# Reading the interface of a minibinder against a SnoaL-like domain-containing protein

The starting design is an 85-residue helical minibinder that lays three helices against a largely helical face of its target, a SnoaL-like domain-containing protein.

Target sequence: MGLTAMESNLDIIRATYEGASEENVRNLLAALAPNATWTEAAGFPYAGTYTGPEAIIANVFQRLATEWIDYRAEVHTYLADGDRVAAFGVYSGTYRKTGKAMTATFAHLYRLKDGKIVSMEQYVDSAMVRQALVD

Starting design: SELEAKEELLEKVVKFEEIARNNVELLLDNKDDEDAMDELIDAIYNFLMKIANALFGEASEEHKKKIKEAKKELKKEKEKIIAKR

Predicted structure:
């Protein structure tokens, strides 16, 4: 029964998607290790690897919140095994500059250590995202 | 401490120079649509409030004051853009 120190890695990751937006952000920031790496896929507009909460907020979340209207990540499937959790879902949003809406499938692959996120890698249908960025 | 790290993170996120650099292009993209610029400024304000609330449970009056100051500076940038139009 000694699961208190072994809170499910799955439960930690679900808490970053499944609540209200502010609650999801709170849970993500609490779960990030200080030197966590966050990799946005090469075809995504915010491509790169960002280290630590400050860089992640500034280069990913702030840009999503300001460059898009109603940007959402809805997860439909989780897989968990050991220290890894994968979340599969669909992004949606409207790009502010063009007024174009998109939906794009994604996967986020997490690694956790001692209940903290040490890395995330994004996989995304970047063609669907990039269609919204122009015209 | 954990609290000090949270305060430092919020300070960096709210810093006007970073906000202006990251968002001036977006304001310029909407230079002919003042309502769109106002919506963008509101989105930035709401994002900063969300971060503060996420870090601290509820933003303090001091946090709210800093975020309102950042919003005022963005409004000044908007007025400069309109004036040059």
């Amino acid at each position: 029964m000694g699961l208190t120190a072994m809170e499910s890695n799955l439960d930690i990751i679900r808490a970053t998607y499944e609540g209200a937006s502010e609650e999801n952000v709170r849970n993500l920031l609490a779960a990030l290790a200080p030197n966590a790496t966050w990799t946005e896929a090469a075809g995504f507009p915010y491509a790169g690897t960002y280290t630590g909460p400050e860089a992640i907020i500034a280069n990913v979340f702030q840009r999503l919140a300001t460059e898009w209207i109603d940007y959402r990540a809805e997860v439909h499937t989780y897989l968990a095994d050991g220290d890894r959790v994968a979340a599969f879902g669909v992004y949606s949003g409207t790009y502010r500059k063009t007024g174009k809406a998109m939906t794009a499938t994604f996967a986020h692959l997490y690694r956790l250590k001692d209940g903290k996120i040490v890395s995330m890698e994004q996989y995304v249908d970047s063609a669907m995202v990039r269609q919204a960025l122009v015209d | 401490s954990e609290l000090e790290a949270k305060e430092e993170l919020l300070e960096k996120v709210v810093k006007f120079e970073e906000i202006a650099r990251n968002n001036v292009e977006l304001l310029l993209d909407n230079k002919d649509d003042e309502d769109a610029m106002d919506e963008l400024i509101d989105a930035i304000y709401n994002f900063l409030m969300k971060i503060a609330n996420a870090l601290f449970g509820e933003a303090s009056e001091e946090h709210k004051k800093k975020i309102k100051e950042a919003k005022k500076e963005l409004k000044k940038e908007k007025e400069k853009i309109i004036a040059k139009r």

All structures and outcomes here come from comparing computed complexes, and none is measured. Target residues are always labelled as such, and all others belong to the binder.

L9 and V13 of helix 1 join F47 and I51 of helix 3 around target I57, while K12 forms a salt bridge with target E54. On one flank, K50, N53, A54 and L55 meet the target helix running from S21 to L29. On the other, L26, L40 and I44 gather around target T66, and D29 reaches target K97 in a loop. Each mutant is compared with its parent, the best design so far.

## L40V/F47Y

The L40V/F47Y mutant, modelled with the target, is seemingly a far weaker binder. In the parent, L40 touches target T66 and R96, and F47 nestles among target I57, F61, Q62 and A65. The mutant cannot be placed reliably. Valine may fall short, or tyrosine may bury an unpaired hydroxyl, but the two effects cannot be separated.

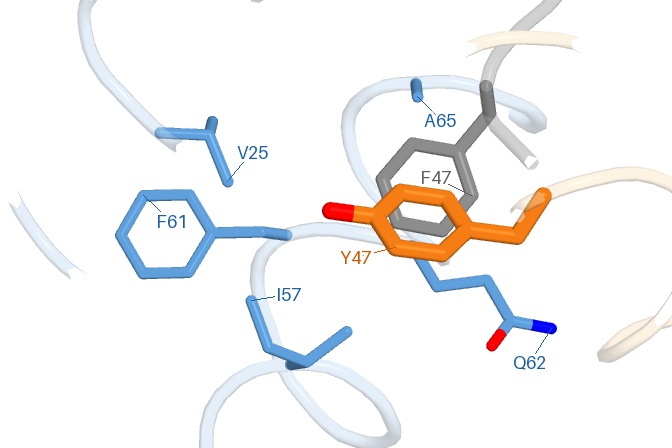
F47Y beside target V25, I57, F61, Q62 and A65, with the old side chain gray, the new one orange and target residues blue. Only one of the repeated predictions is pictured each time, with dashes for its possible hydrogen bonds; the text follows the consensus of the predictions, so the two can differ.

## K12Y

K12Y is predicted to be highly detrimental to binding relative to the parent. Tyrosine cannot replace lysine's salt bridge with target E54, and its ring may fit poorly there. With no dependable model of the complex, both explanations are inferences.

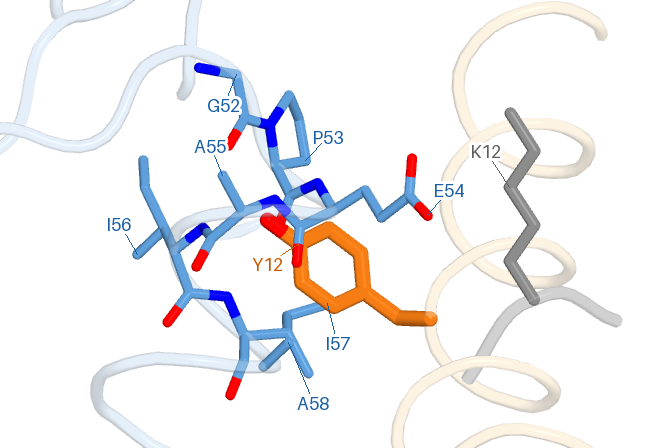
K12Y laid onto the parent's pose, near target P53, E54 and I57.

## Y45F/K50F

Y45F/K50F is expected to make the binder far less sticky toward the target. Y45 has no lasting target contact, whereas K50 hydrogen-bonds to target S21 and lies against target E22 and V25. That makes K50F the more natural suspect, though the mutations come together and the mutant's placement is uncertain.

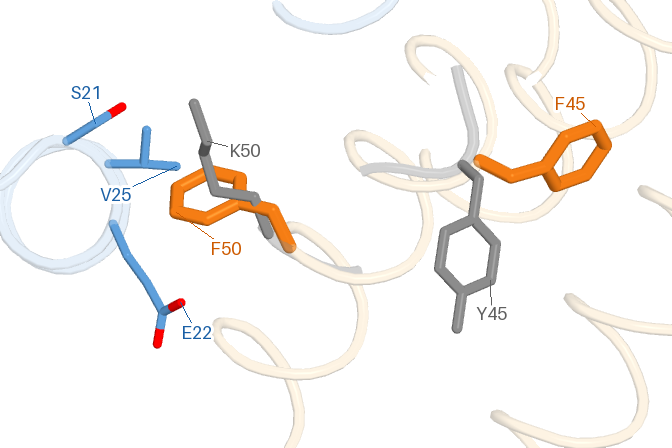
Y45F/K50F laid onto the parent's pose, with target S21, E22 and V25.

## N30F

Next to the parent, the N30F mutant is predicted to bind better. N30, in helix 2, makes no consistent contact, but phenylalanine rests against target R96 and K97, and D29 gains a salt bridge with the latter. Arginine and lysine have long hydrocarbon stems, which probably offer the ring a useful surface. N30F is carried forward.

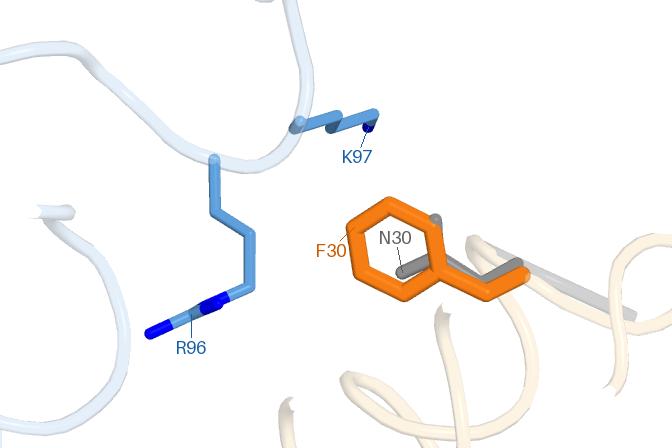
N30F beside target R96 and K97.

## L26F/I51Q

Modelled in complex, L26F/I51Q appears to be a much weaker binder. The parent's L26 lies against target T66 and E67, and I51 against target I57, but the mutant has no trustworthy placement. A bulky ring could crowd the first site, or a polar amide could disturb the second.

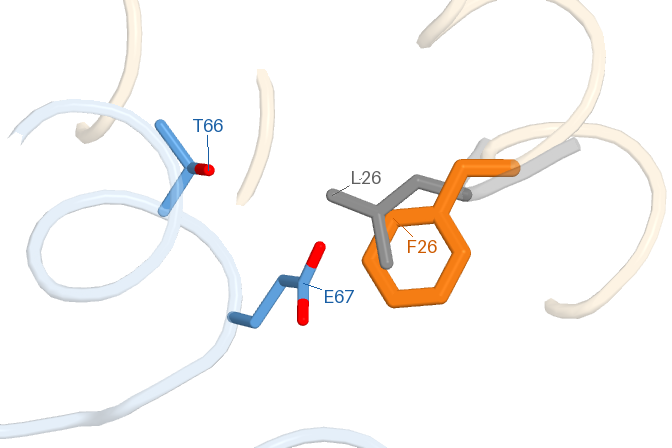
L26F laid onto the parent's pose, with target T66 and E67.

## F30Y

Relative to the parent, F30Y is expected to harm binding. Tyrosine still rests on target R96 and K97 and adds a hydrogen bond to the latter's backbone. Elsewhere, I19 meets target A58, and N23 hydrogen-bonds to target Q62. These gains do not explain the decline, and F30 stays.

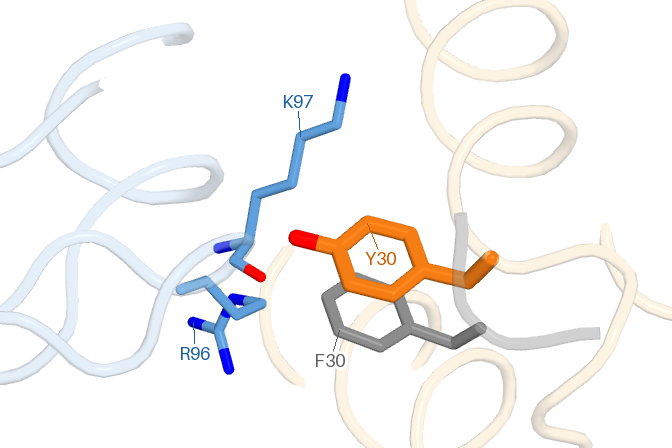
F30Y beside target R96 and K97.

## K50Y

In the prediction, K50Y leaves the binder less sticky. Tyrosine keeps contact with target E22 but loses target V25 and the hydrogen bond to target S21. Farther off, L9 leaves target I57 and K12 loses its salt bridge. A flexible stem with a charged tip seems to suit this site better than a rigid ring.

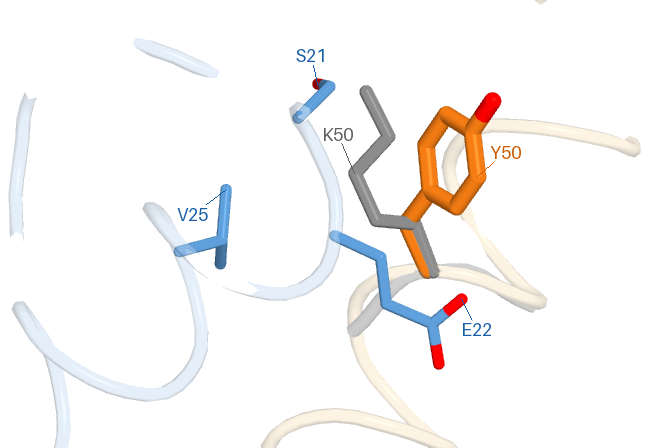
K50Y beside target S21, E22 and V25.

## N53E

The N53E mutant is computed to bind worse than the parent. N53 leans on target E22, whereas glutamate finds no regular partner. Repulsion between the two carboxylates is a plausible cause.

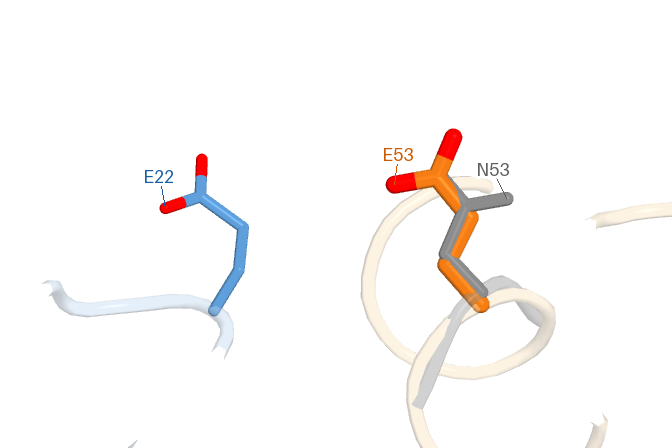
N53E beside target E22.

## V13T/A70M

As modelled, V13T/A70M looks like a far weaker binder. V13 touches target I57, while A70, in helix 4, lies outside the interface. Threonine may bring an unwelcome hydroxyl into a greasy cluster, but the mutant's position is unresolved, and methionine could also disturb the fold.

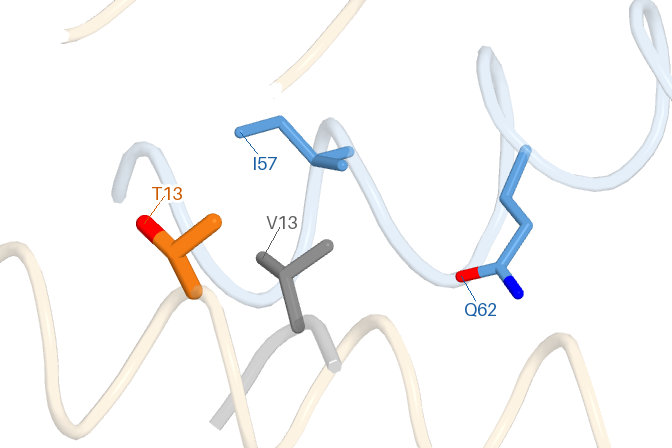
V13T laid onto the parent's pose, with target I57 and Q62.

## F16S

F16S is predicted to benefit binding relative to the parent. Neither side chain at this loop position holds on to the target, but nearby I19 now settles against target A58 and Q62. The effect seems indirect: removing the ring may let helix 2 sit differently. F16S joins N30F in the parent.

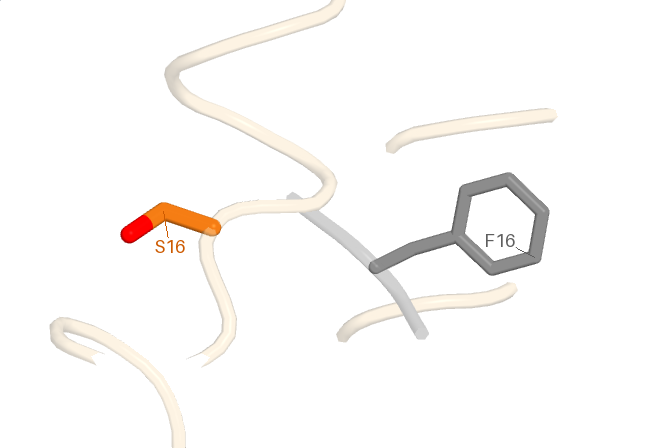
F16S with the old binder laid onto the new pose, and no target residue near enough to draw.

## L40K

L40K is expected to render the binder far less sticky. Leucine sits against target T66, which lysine only grazes, and the K12 salt bridge disappears. New contacts from E39 to target R96 and from A43 to target T66 do not compensate. A positive charge is probably a poor substitute for hydrophobic packing so near target R96.

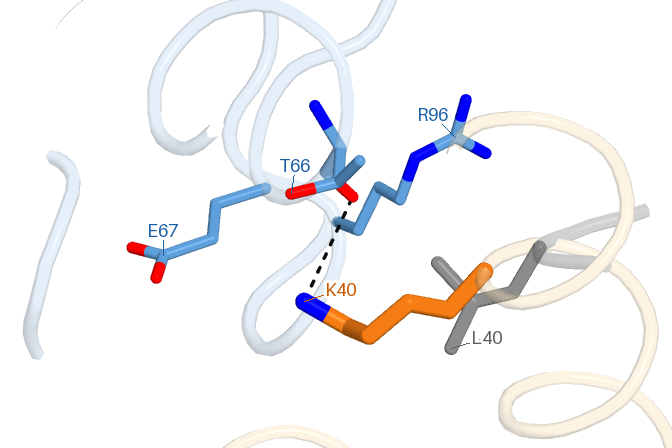
L40K beside target T66, E67 and R96.

## D29Q

Next to the parent, the D29Q mutant is predicted to bind about equally well. Glutamine gives up the salt bridge with target K97 but still lies against it, suggesting that the charge pair adds little. The parent keeps D29.

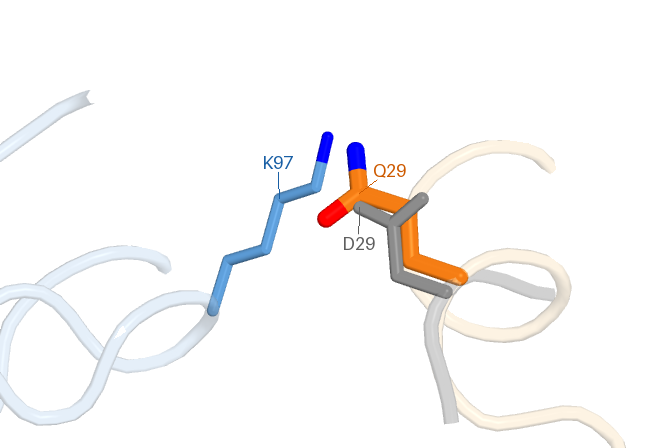
D29Q beside target K97.

## L55K

The modelled L55K mutant is seemingly a much weaker binder. Lysine touches target L29, as leucine does, while the distant K12 salt bridge is lost. Contact alone says little about chemical fit: a charge beside a hydrophobic side chain probably sheds water without gaining a partner.

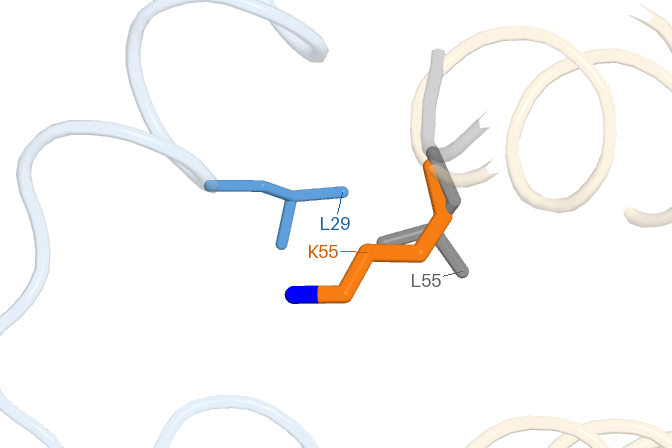
L55K beside target L29.

## L40I/I44L

L40I/I44L is expected to be beneficial for binding relative to the parent. Both helix 3 positions leave target T66, with I40 turning to target R96 and L44 to target Q62. N23 now touches and hydrogen-bonds to target T66, and E39 forms a salt bridge with target R96. Changed branching may improve the fit, though neither mutation can be credited alone. The K12 salt bridge is lost here too, so it appears dispensable. Both mutations are carried forward.

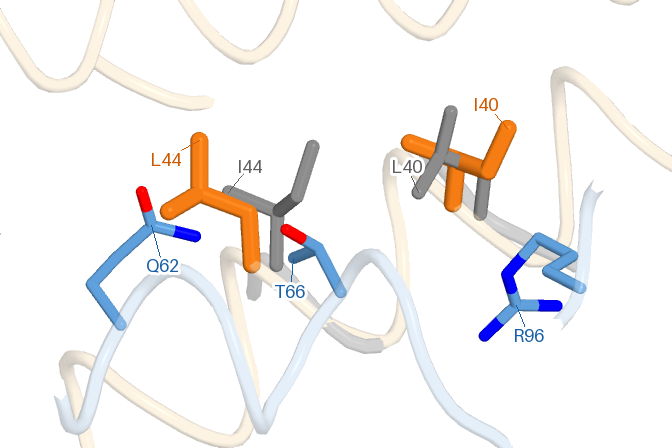
L40I/I44L beside target Q62, T66 and R96.

## I19N/F30Y

I19N/F30Y is predicted to make the binder less sticky. N19 keeps isoleucine's contacts with target A58 and Q62, and Y30 stays on target R96 and K97. Both add hydrogen bonds to the target backbone, but N23 loses its hold on target T66. The new bonds may not repay the cost of taking polar groups out of water. Since F30Y alone also fares worse, the share due to I19N is unclear.

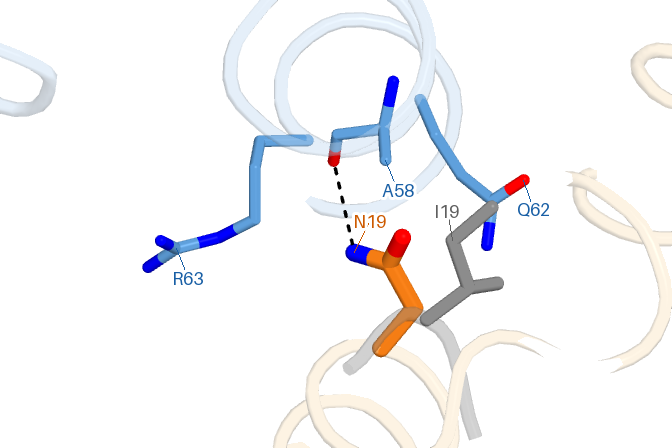
I19N beside target A58, Q62 and R63.

## L26D

Compared with the parent, the L26D mutant is computed to bind far worse. Aspartate abandons leucine's contacts with target T66 and E67, and N23 loses its hydrogen bonds to target Q62 and T66. V24 and L27 pick up contacts instead, hinting that helix 2 shifts. Target E67 probably repels the short, acidic side chain.

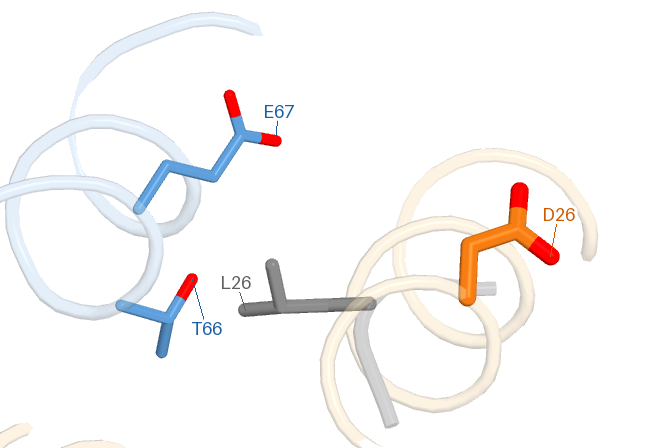
L26D beside target T66 and E67.

## N22S/E39D

Modelled with the target, N22S/E39D seems little different as a binder. Position 22 only brushes the region around target R63 with either side chain. The shorter D39 loses the salt bridge with target R96, suggesting another charge pair of little weight, unless N22S offsets the loss. Neither mutation is kept.

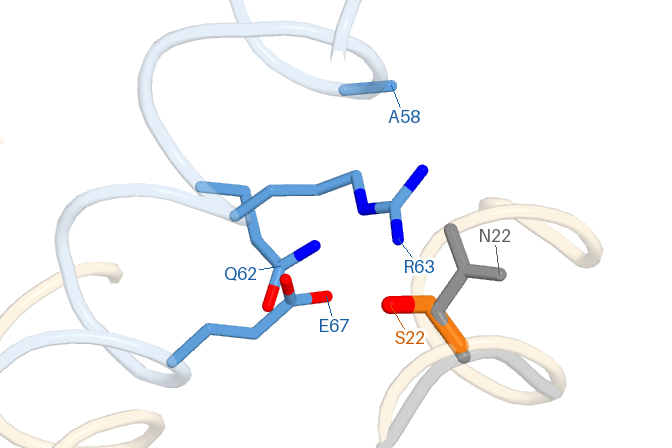
N22S beside target A58, Q62, R63 and E67.

## E18K

E18K is predicted to be roughly neutral for binding. In helix 2, E18 skims target A58 and N59, while lysine rests more fully on the latter. This peripheral position apparently accepts either charge, and the parent is unchanged.

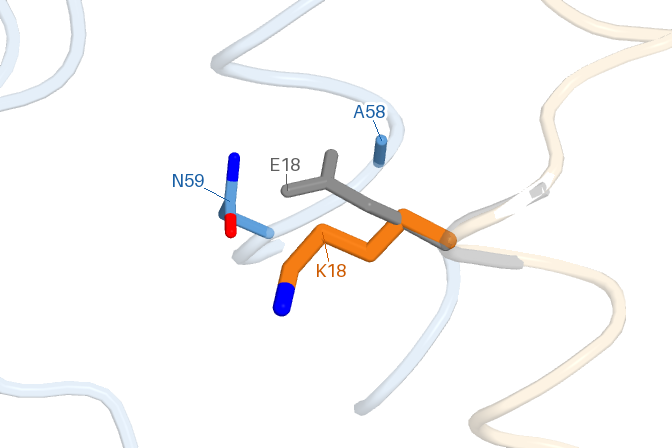
E18K beside target A58 and N59.

## F16S/N30F/L40I/I44L

The best design overall carries F16S/N30F/L40I/I44L. Its interface is modelled with confidence, and it is predicted to bind far better than the starting design.

Final design: SELEAKEELLEKVVKSEEIARNNVELLLDFKDDEDAMDEIIDALYNFLMKIANALFGEASEEHKKKIKEAKKELKKEKEKIIAKR

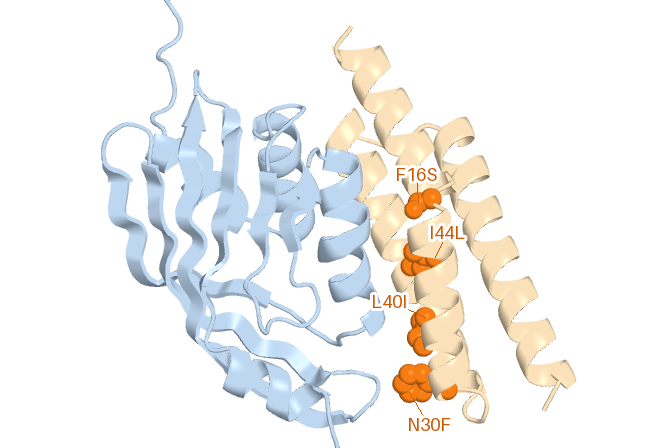
The whole final complex, with the target pale blue, the binder pale orange and the side chains of F16S/N30F/L40I/I44L as orange spheres.

## What this target wants from a binder

The predictions favor a hydrophobic center, with L9, V13, F47 and I51 around target I57. Polar replacements there fare badly, although each comes paired with another mutation. On the flanks, the evidence is more direct for aliphatic side chains at 26, 40 and 55, facing target T66, R96 and L29 respectively. Isoleucine at 40 paired with leucine at 44 is favored, as are phenylalanine at 30 against the target's R96 and K97 loop and a small serine at 16.

Among polar residues, the predictions favor lysine at 12 near target E54, and lysine at 50 with asparagine at 53 near target E22. Hydrogen bonds from N23 to target Q62 and T66 accompany the best fit, while positions 18, 22, 29 and 39 tolerate the changes tried.

The modelled outcomes argue against aspartate at 26, lysine at 40 or 55, glutamate at 53, aromatic rings at 12 or 50, and a hydroxyl on the ring at 30. Overall, they reward well-fitted nonpolar surface more dependably than an extra hydrogen bond or salt bridge.